# Minibinder swaps against tRNA(adenine(34)) deaminase

The target was tRNA(adenine(34)) deaminase from the Terrabacteria group.

Target sequence: MQPGYNSISSVDEKMMARTLAYANAALDKGSVGIAALLSRRDEILDLEHNQFQETRDAIDHAEMVVLRRMARYLSQLSEEEKRELTLYSSLEPCLMCMAAISFAGLKRVVFSAYNADGTDEVTVARGLTSEQVNQALTRGPLTLLGGVQREEGREILARMGKLRASVPAD

Starting binder sequence: QKVYRFSEDMSPEELTAKMEVRAAIRKQGLDMQSPEGQQKARDTLRANNFSPEETEAVVASLANE

Predicted starting complex, target first:
């Protein structure tokens, strides 16, 4: 049996529960219900949701915000220390975020809902999965583990869709 | 490398509440490189149930962003 790096642990389950709770909290305040959490071993370094509603920056995906905020910290870590990091996402990372994660030197990503669980409004590329992107990364593939608490992640996407549909047209 | 670290033992609800306080501090636009900005952040954190140790860790983390 390989060490827990390539499989989901109880720590991963706890971190995902926190990520999903934060995504729901973002919806409660009228923001975007997609969140990301960066951990090192069993400690939480940062947690944020997609910031489009707050900044109007269309590329302020949860992963991007966390990676940019942590850039100074990440730049000081050795490759071995970076192997201690995991990035959790409530939703399968898009093409942009997969590239950014690779450039940041992260090696382990865990996510809940798949892009296929949502509509075209939550995805950037139909027919191109994060695993396909992963296998094409020139710096080598990440450990990419999906479907953690998937039903809870799917419920958040459904809730987000309902809230968007209920907003009066401008 | 000063980064605020939350243990895995913190409940999702408690973590969410603390992250929302931090988000509110960021929205204030404080100069986190100044003693005055740091003190304002510290006062806000203490008023929202951050311990002294948590408060200093969050202030240091915000200053390193």
């Amino acid at each position: 049996m390989q060490p827990g790096y390539n499989s989901i642990s109880s720590v991963d389950e706890k971190m995902m529960a926190r990520t999903l709770a934060y995504a729901n909290a973002a919806l409660d305040k009228g923001s975007v219900g997609i969140a990301a959490l960066l951990s090192r071993r069993d400690e939480i370094l940062d947690l944020e949701h997609n910031q489009f509603q707050e900044t109007r920056d269309a590329i302020d995906h949860a992963e991007m915000v966390v990676l940019r905020r942590m850039a100074r910290y990440l730049s000081q870590l050795s490759e071995e220390e970076k192997r201690e990091l995991t990035l959790y996402s409530s939703l399968e990372p898009c093409l942009m975020c997969m590239a950014a994660i690779s450039f940041a030197g992260l090696k382990r990503v865990v996510f809940s809902a798949y892009n296929a669980d949502g509509t075209d409004e939550v995805t950037v590329a139909r027919g191109l999965t994060s695993e396909q992107v992963n296998q094409a990364l020139t710096r080598g593939p990440l450990t990419l583990l999906g479907g953690v608490q998937r039903e809870e992640g799917r419920e958040i996407l459904a809730r987000m869709g309902k809230l968007r549909a209920s907003v009066p047209a401008d | 490398q000063k980064v605020y670290r939350f243990s895995e033992d913190m409940s999702p609800e408690e973590l969410t509440a603390k992250m929302e306080v931090r988000a509110a501090i960021r929205k204030q636009g404080l100069d986190m490189q100044s003693p005055e900005g740091q003190q304002k952040a510290r006062d806000t954190l203490r008023a929202n149930n951050f311990s002294p140790e948590e408060t200093e860790a969050v202030v240091a983390s915000l200053a390193n962003e």

Every structure and binding outcome described here was computed, and none was measured.

## Mutant 1: Q1S

Q1S was predicted to be neutral. At the binder's N-terminus, Q1 had rested against target Q76, whereas the shorter serine found no lasting partner. Binder N64 picked up packing against target R72. The Q76 contact seemed dispensable, and the starting design remained the reference.

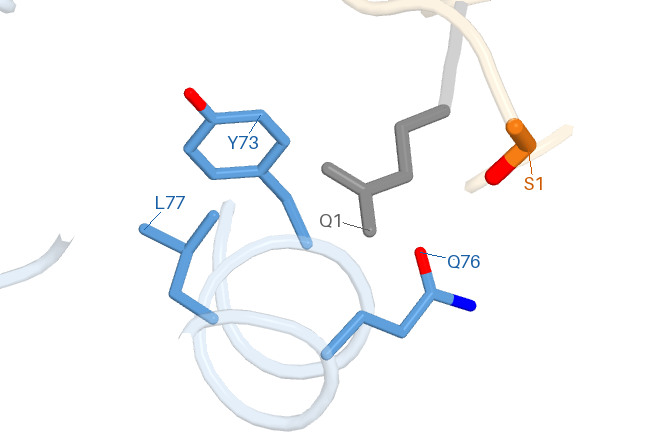
Q1S near target Y73, Q76 and L77, with the old side chain gray, the new one orange and target residues blue. Here and below, any dashes link polar atoms that lie close in one sampled model; the discussion ignores those that don't recur across predictions.

## Mutant 2: R5F and L15Q

With R5F and L15Q, predicted binding was much weaker. The mutant could not be placed reliably on the target. Binder R5 had formed a salt bridge with target E43, while L15, in the binder's first helix, had packed against target R18, I44 and L47. Losing a charge pair or making a hydrophobic contact polar could each have been costly. Neither swap was kept.

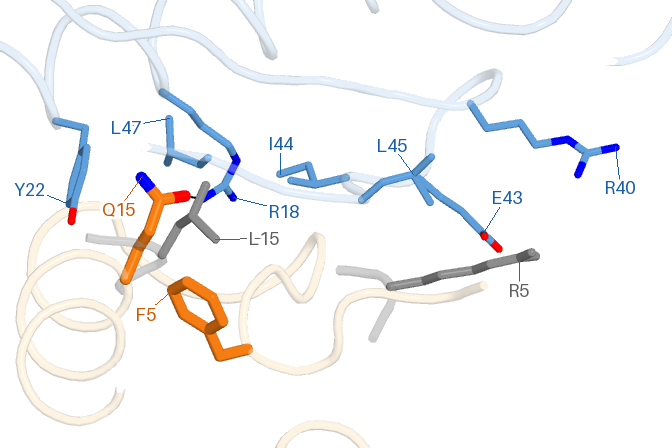
R5F and L15Q with target R18, E43, I44, L45 and L47.

## Mutant 3: Q1W and V3I

Q1W with V3I was expected to give a stronger binder, and this became the reference. The tryptophan lay against target M70 and Y73, helix residues that binder V3 had covered, while I3 kept the contact with target L45. Binder R22 lost its salt bridge to target D46 and its hydrogen bond to the L47 backbone. Larger nonpolar side chains may have suited this hydrophobic patch, though neither swap was tested alone.

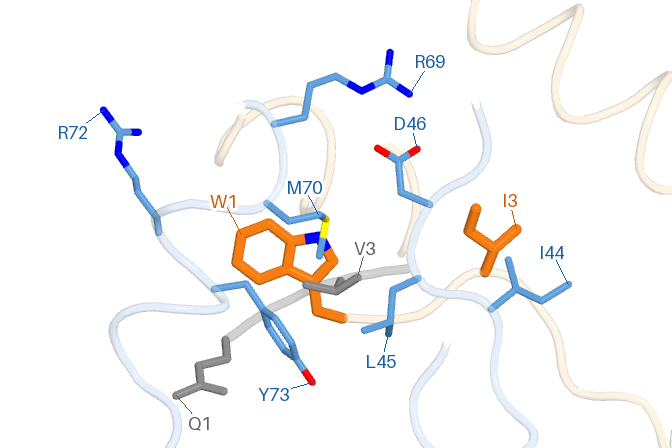
Q1W and V3I near target L45, M70 and Y73, with the old binder laid onto the new pose.

## Mutant 4: W1Q and R5E

Combining W1Q and R5E was predicted to be deleterious. Glutamine gave up the tryptophan's packing on target M70 and Y73 and only grazed Q76. At binder position 5, the salt bridge with target E43 became a meeting of two negative charges. Repulsion was a plausible cause, but its share was uncertain. The reference stood.

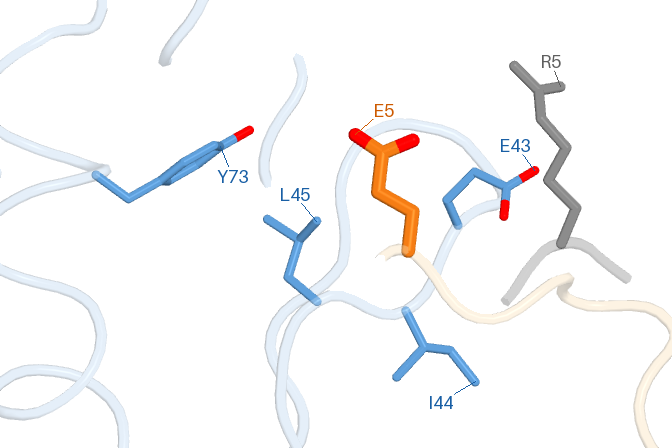
R5E near target E43, I44 and L45, with the old binder laid onto the new pose.

## Mutant 5: R5L

R5L alone weakened predicted binding and was dropped. The leucine packed against target L45 and made a backbone hydrogen bond with I44, but no longer engaged E43. Binder Y4 now touched E43, and binder R22 regained its salt bridge to target D46, without making up the difference. A polar side chain probably fitted better beside the exposed E43 carboxylate.

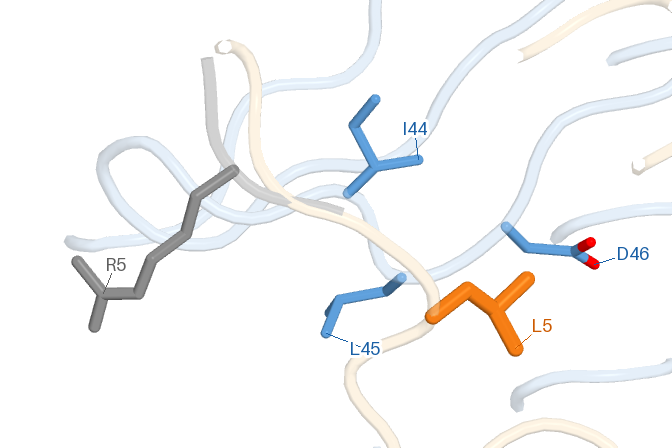
R5L near target I44, L45 and D46, with the old binder laid onto the new pose.

## Mutant 6: K2H and Y4K

The K2H and Y4K mutant was expected to be a weaker binder. In the binder's N-terminal loop, K2 had formed a salt bridge with target E43. H2 offered a hydrogen bond instead, and K4 took over the salt bridge. The backbone hydrogen bond from binder position 4 to target I44 disappeared, suggesting that moving the charge disturbed pairing with the target's strand. Both swaps were discarded.

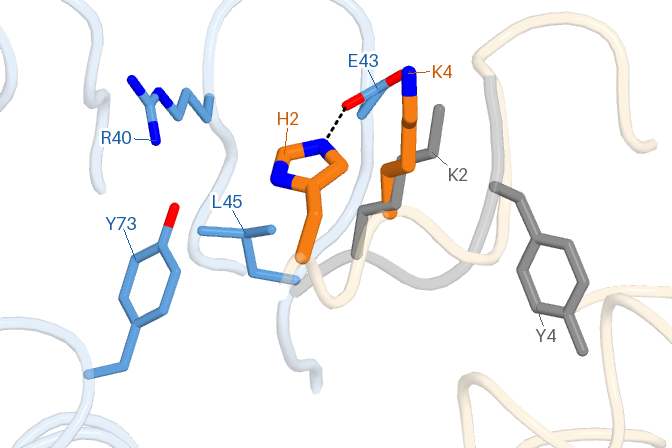
K2H and Y4K near target R40, E43 and L45, with the old binder laid onto the new pose.

## Mutant 7: E8I

E8I was predicted to be beneficial and was carried forward. In the reference, this binder loop glutamate had no persistent contact. Isoleucine nestled against target V11, K14, M15 and D42, and its backbone hydrogen-bonded to R18 and to the D42 backbone. It probably buried nonpolar surface on the target's helix while removing an acid from the neighborhood of D42.

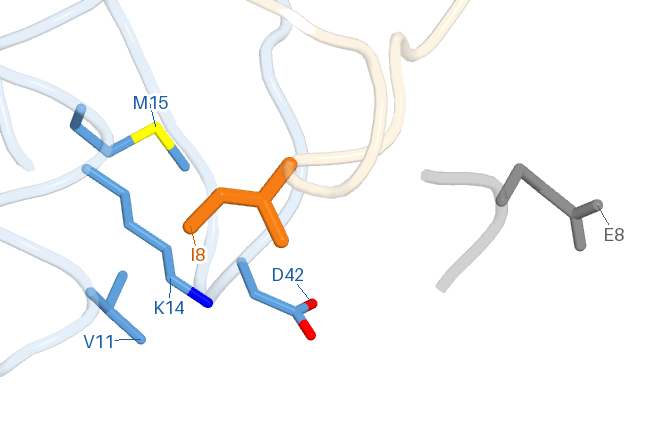
E8I with target V11, K14, M15 and D42, with the old binder laid onto the new pose.

## Mutant 8: Y4E and R5Q

Predicted binding was weaker after Y4E and R5Q, so the reference was unchanged. Binder position 4 only brushed target I44 and L45 in either form. Q5 still packed against target E43 and L45, without the salt bridge, and binder F6 and L15 both lost packing on target I44. An added acid near E43 may have loosened the loop, although this pair could not separate the two effects.

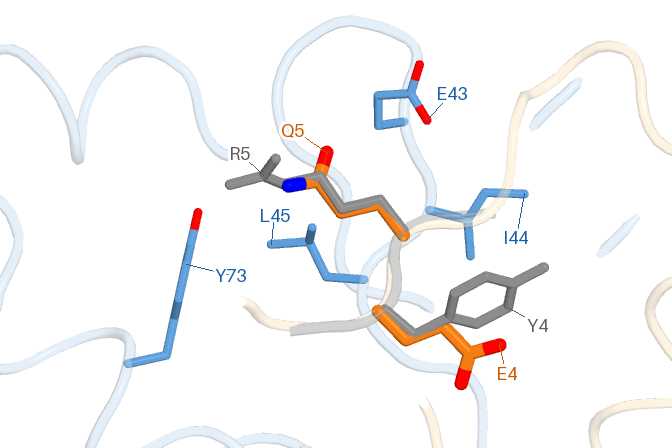
Y4E and R5Q beside target E43, I44, L45 and Y73.

## Mutant 9: W1S, M10E, M19F and R22M

Together, W1S, M10E, M19F and R22M strengthened predicted binding, making a new reference. In the binder's first helix, M19 had packed against target Y22 and L47, and F19 reached I44 and D46 as well. Binder E10 preserved the backbone hydrogen bond to target R18, and position 22 had no stable contact before or after.

Binder S1 surrendered the tryptophan's packing on target R72, Y73 and Q76, merely skimming Y73, and binder F6 lost packing on target I44. The broad aromatic ring of F19 offered a reasonable explanation for the gain, but no mutant isolated it.

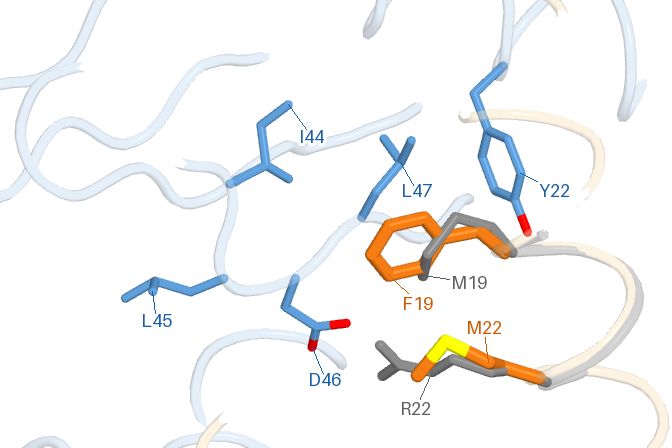
M19F and R22M near target Y22, I44, D46 and L47.

## Mutant 10: P12R, R26S, A63Y and N64Q

The set P12R, R26S, A63Y and N64Q was predicted to be strongly deleterious and was not kept. No dependable binding arrangement emerged. Binder P12 had packed against target R18 and binder R26 against target R69, while A63 and N64 in the third helix had hardly reached target R72. Replacing the proline brought a positive charge toward R18, one possible cause among four swaps.

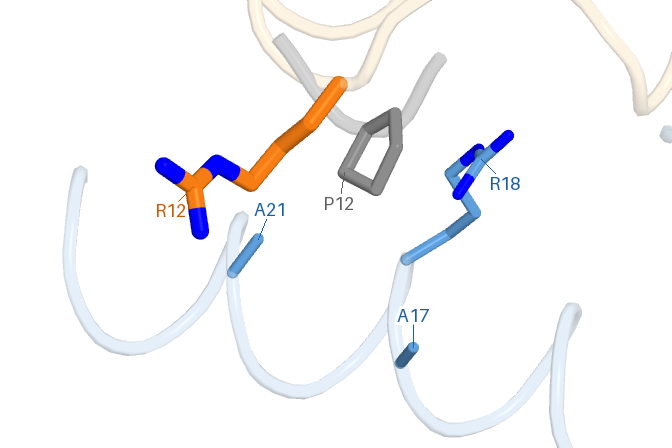
P12R near target A17, R18 and A21.

## Mutant 11: I3V and R26T

I3V with R26T was expected to bind more weakly, and the reference stayed. Binder V3 touched target L45, M70 and Y73, just as I3 had. T26 lost the arginine's packing against target R69, and binder E65 also let go of R69. Those losses may have mattered, though the smaller valine could have contributed too.

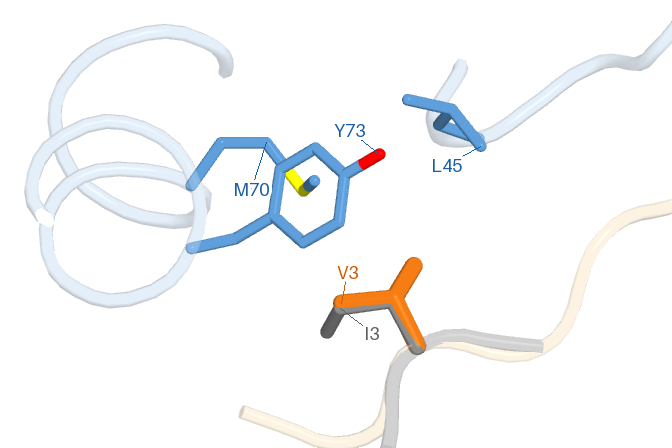
I3V against target L45, M70 and Y73.

## Mutant 12: T44V

T44V left predicted binding essentially unchanged and was not adopted. Neither side chain at this position in the binder's second helix made steady contact with the target, consistent with a neutral exchange of similarly sized residues.

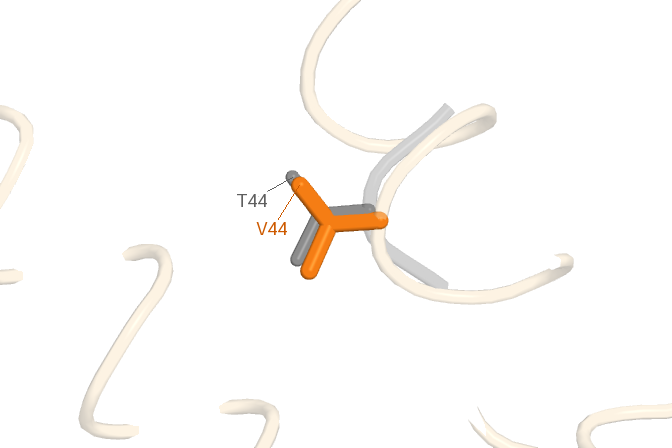
T44V, with no target residue close enough to be drawn.

## Mutant 13: A17R and A60E

A17R and A60E produced stronger predicted binding and were taken into the reference. These positions, in the binder's first and third helices, had no sustained target contact before or after. The contacts did not explain the improvement.

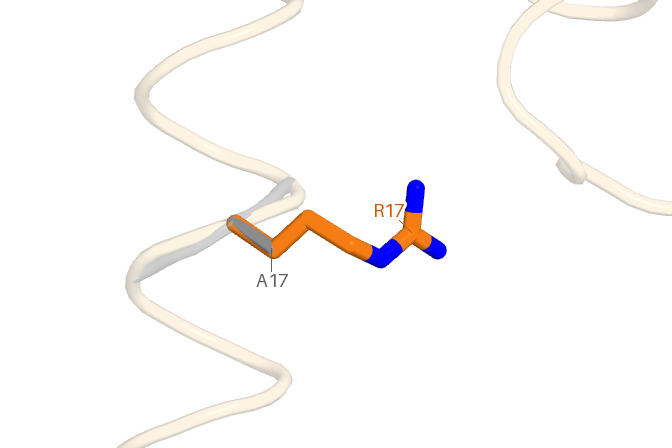
A17R, with no target residue near enough to be shown.

## Mutant 14: S11D and R26D

The mutant carrying S11D and R26D was expected to be a far weaker binder and was set aside. Binder D26 replaced a like-charge contact with a salt bridge to target R69, while D11 lost the serine's faint touch on target R18. Binder D9 gained a salt bridge to target K14, and binder E20 and K27 met target Y22 and E54.

However, binder I3 lost target L45, binder R5 lost packing on target R40, and the backbone of binder E10 lost its hydrogen bond to target R18. The binder appeared to have shifted, gaining charge pairs at the expense of established contacts.

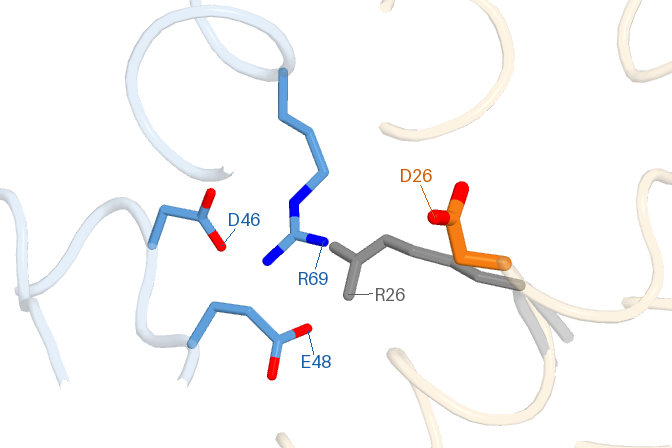
R26D near target D46, E48 and R69.

## Mutant 15: F19W and R26M

Predicted binding fell sharply with F19W and R26M, and neither was retained. The mutant had no trustworthy placement on the target. Binder F19 had fitted against target Y22, I44, D46 and L47, where tryptophan may have been too bulky. Removing binder R26 from beside target R69 could equally have been responsible.

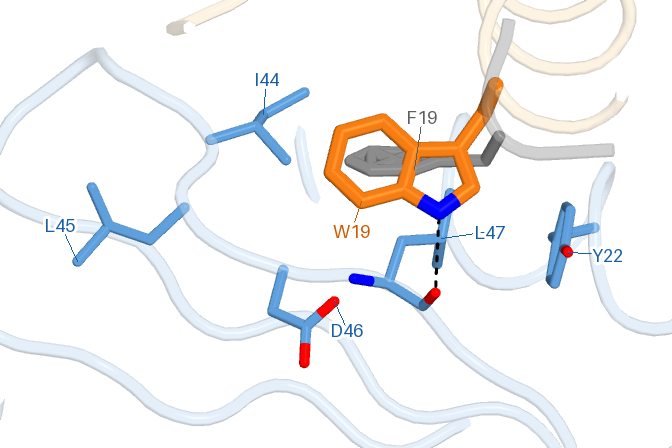
F19W near target Y22, I44, D46 and L47.

## Mutant 16: R5Q

On its own, R5Q was predicted to be neutral, and the reference kept arginine. Binder Q5 still packed against target E43 and L45, losing both the E43 salt bridge and the like-charge contact with target R40. Those changes may have offset each other. The salt bridge thus seemed optional, which cast suspicion on Y4E in mutant 8, although the backgrounds differed.

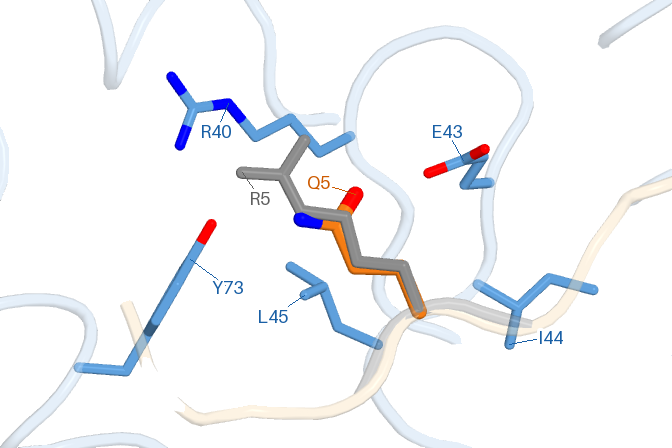
R5Q beside target R40, E43 and L45.

## The final design and what the target wants

Mutant 13 was the best overall, with a confidently modelled interface and much stronger predicted binding than the start. It carried Q1S, V3I, E8I, M10E, A17R, M19F, R22M and A60E.

Final binder sequence: SKIYRFSIDESPEELTRKFEVMAAIRKQGLDMQSPEGQQKARDTLRANNFSPEETEAVVESLANE

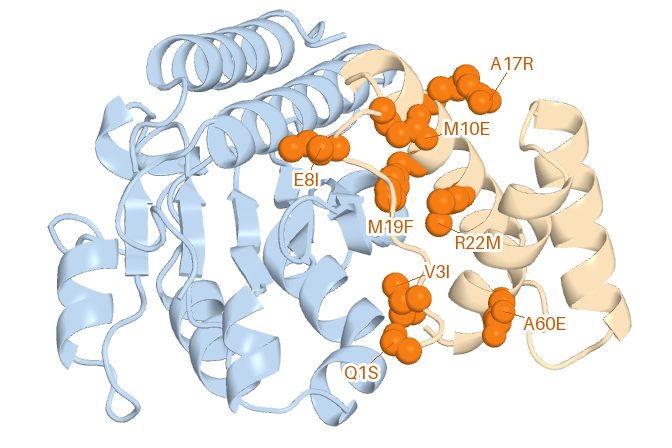
The final complex, with the target pale blue, the binder pale orange and side chains that differ from the start as orange spheres.

The predictions favored hydrophobic side chains at three sites. Binder I3 covered target L45, M70 and Y73. Binder I8, the only individually demonstrated gain, sat against target V11, K14 and M15. Binder L15 and F19 shared target I44 and L47, with T16 and F19 against target Y22. Backbone hydrogen bonds from binder positions 6, 8 and 10 held target I44, D42 and R18, and binder P12 also rested on R18.

Beside target E43, binder position 5 did best with a long polar side chain, arginine or glutamine, while position 1 needed no bulk. Binder R26 and E65 packed against target R69. Every mutant replacing R26 had weaker predicted binding despite relieving a like-charge contact, though each carried other swaps.

The predictions argued against leucine at binder position 5 and, less certainly, against acids at 4 or 5, glutamine at 15, tryptophan at 19, and new salt bridges that came at the cost of packing or backbone hydrogen bonds.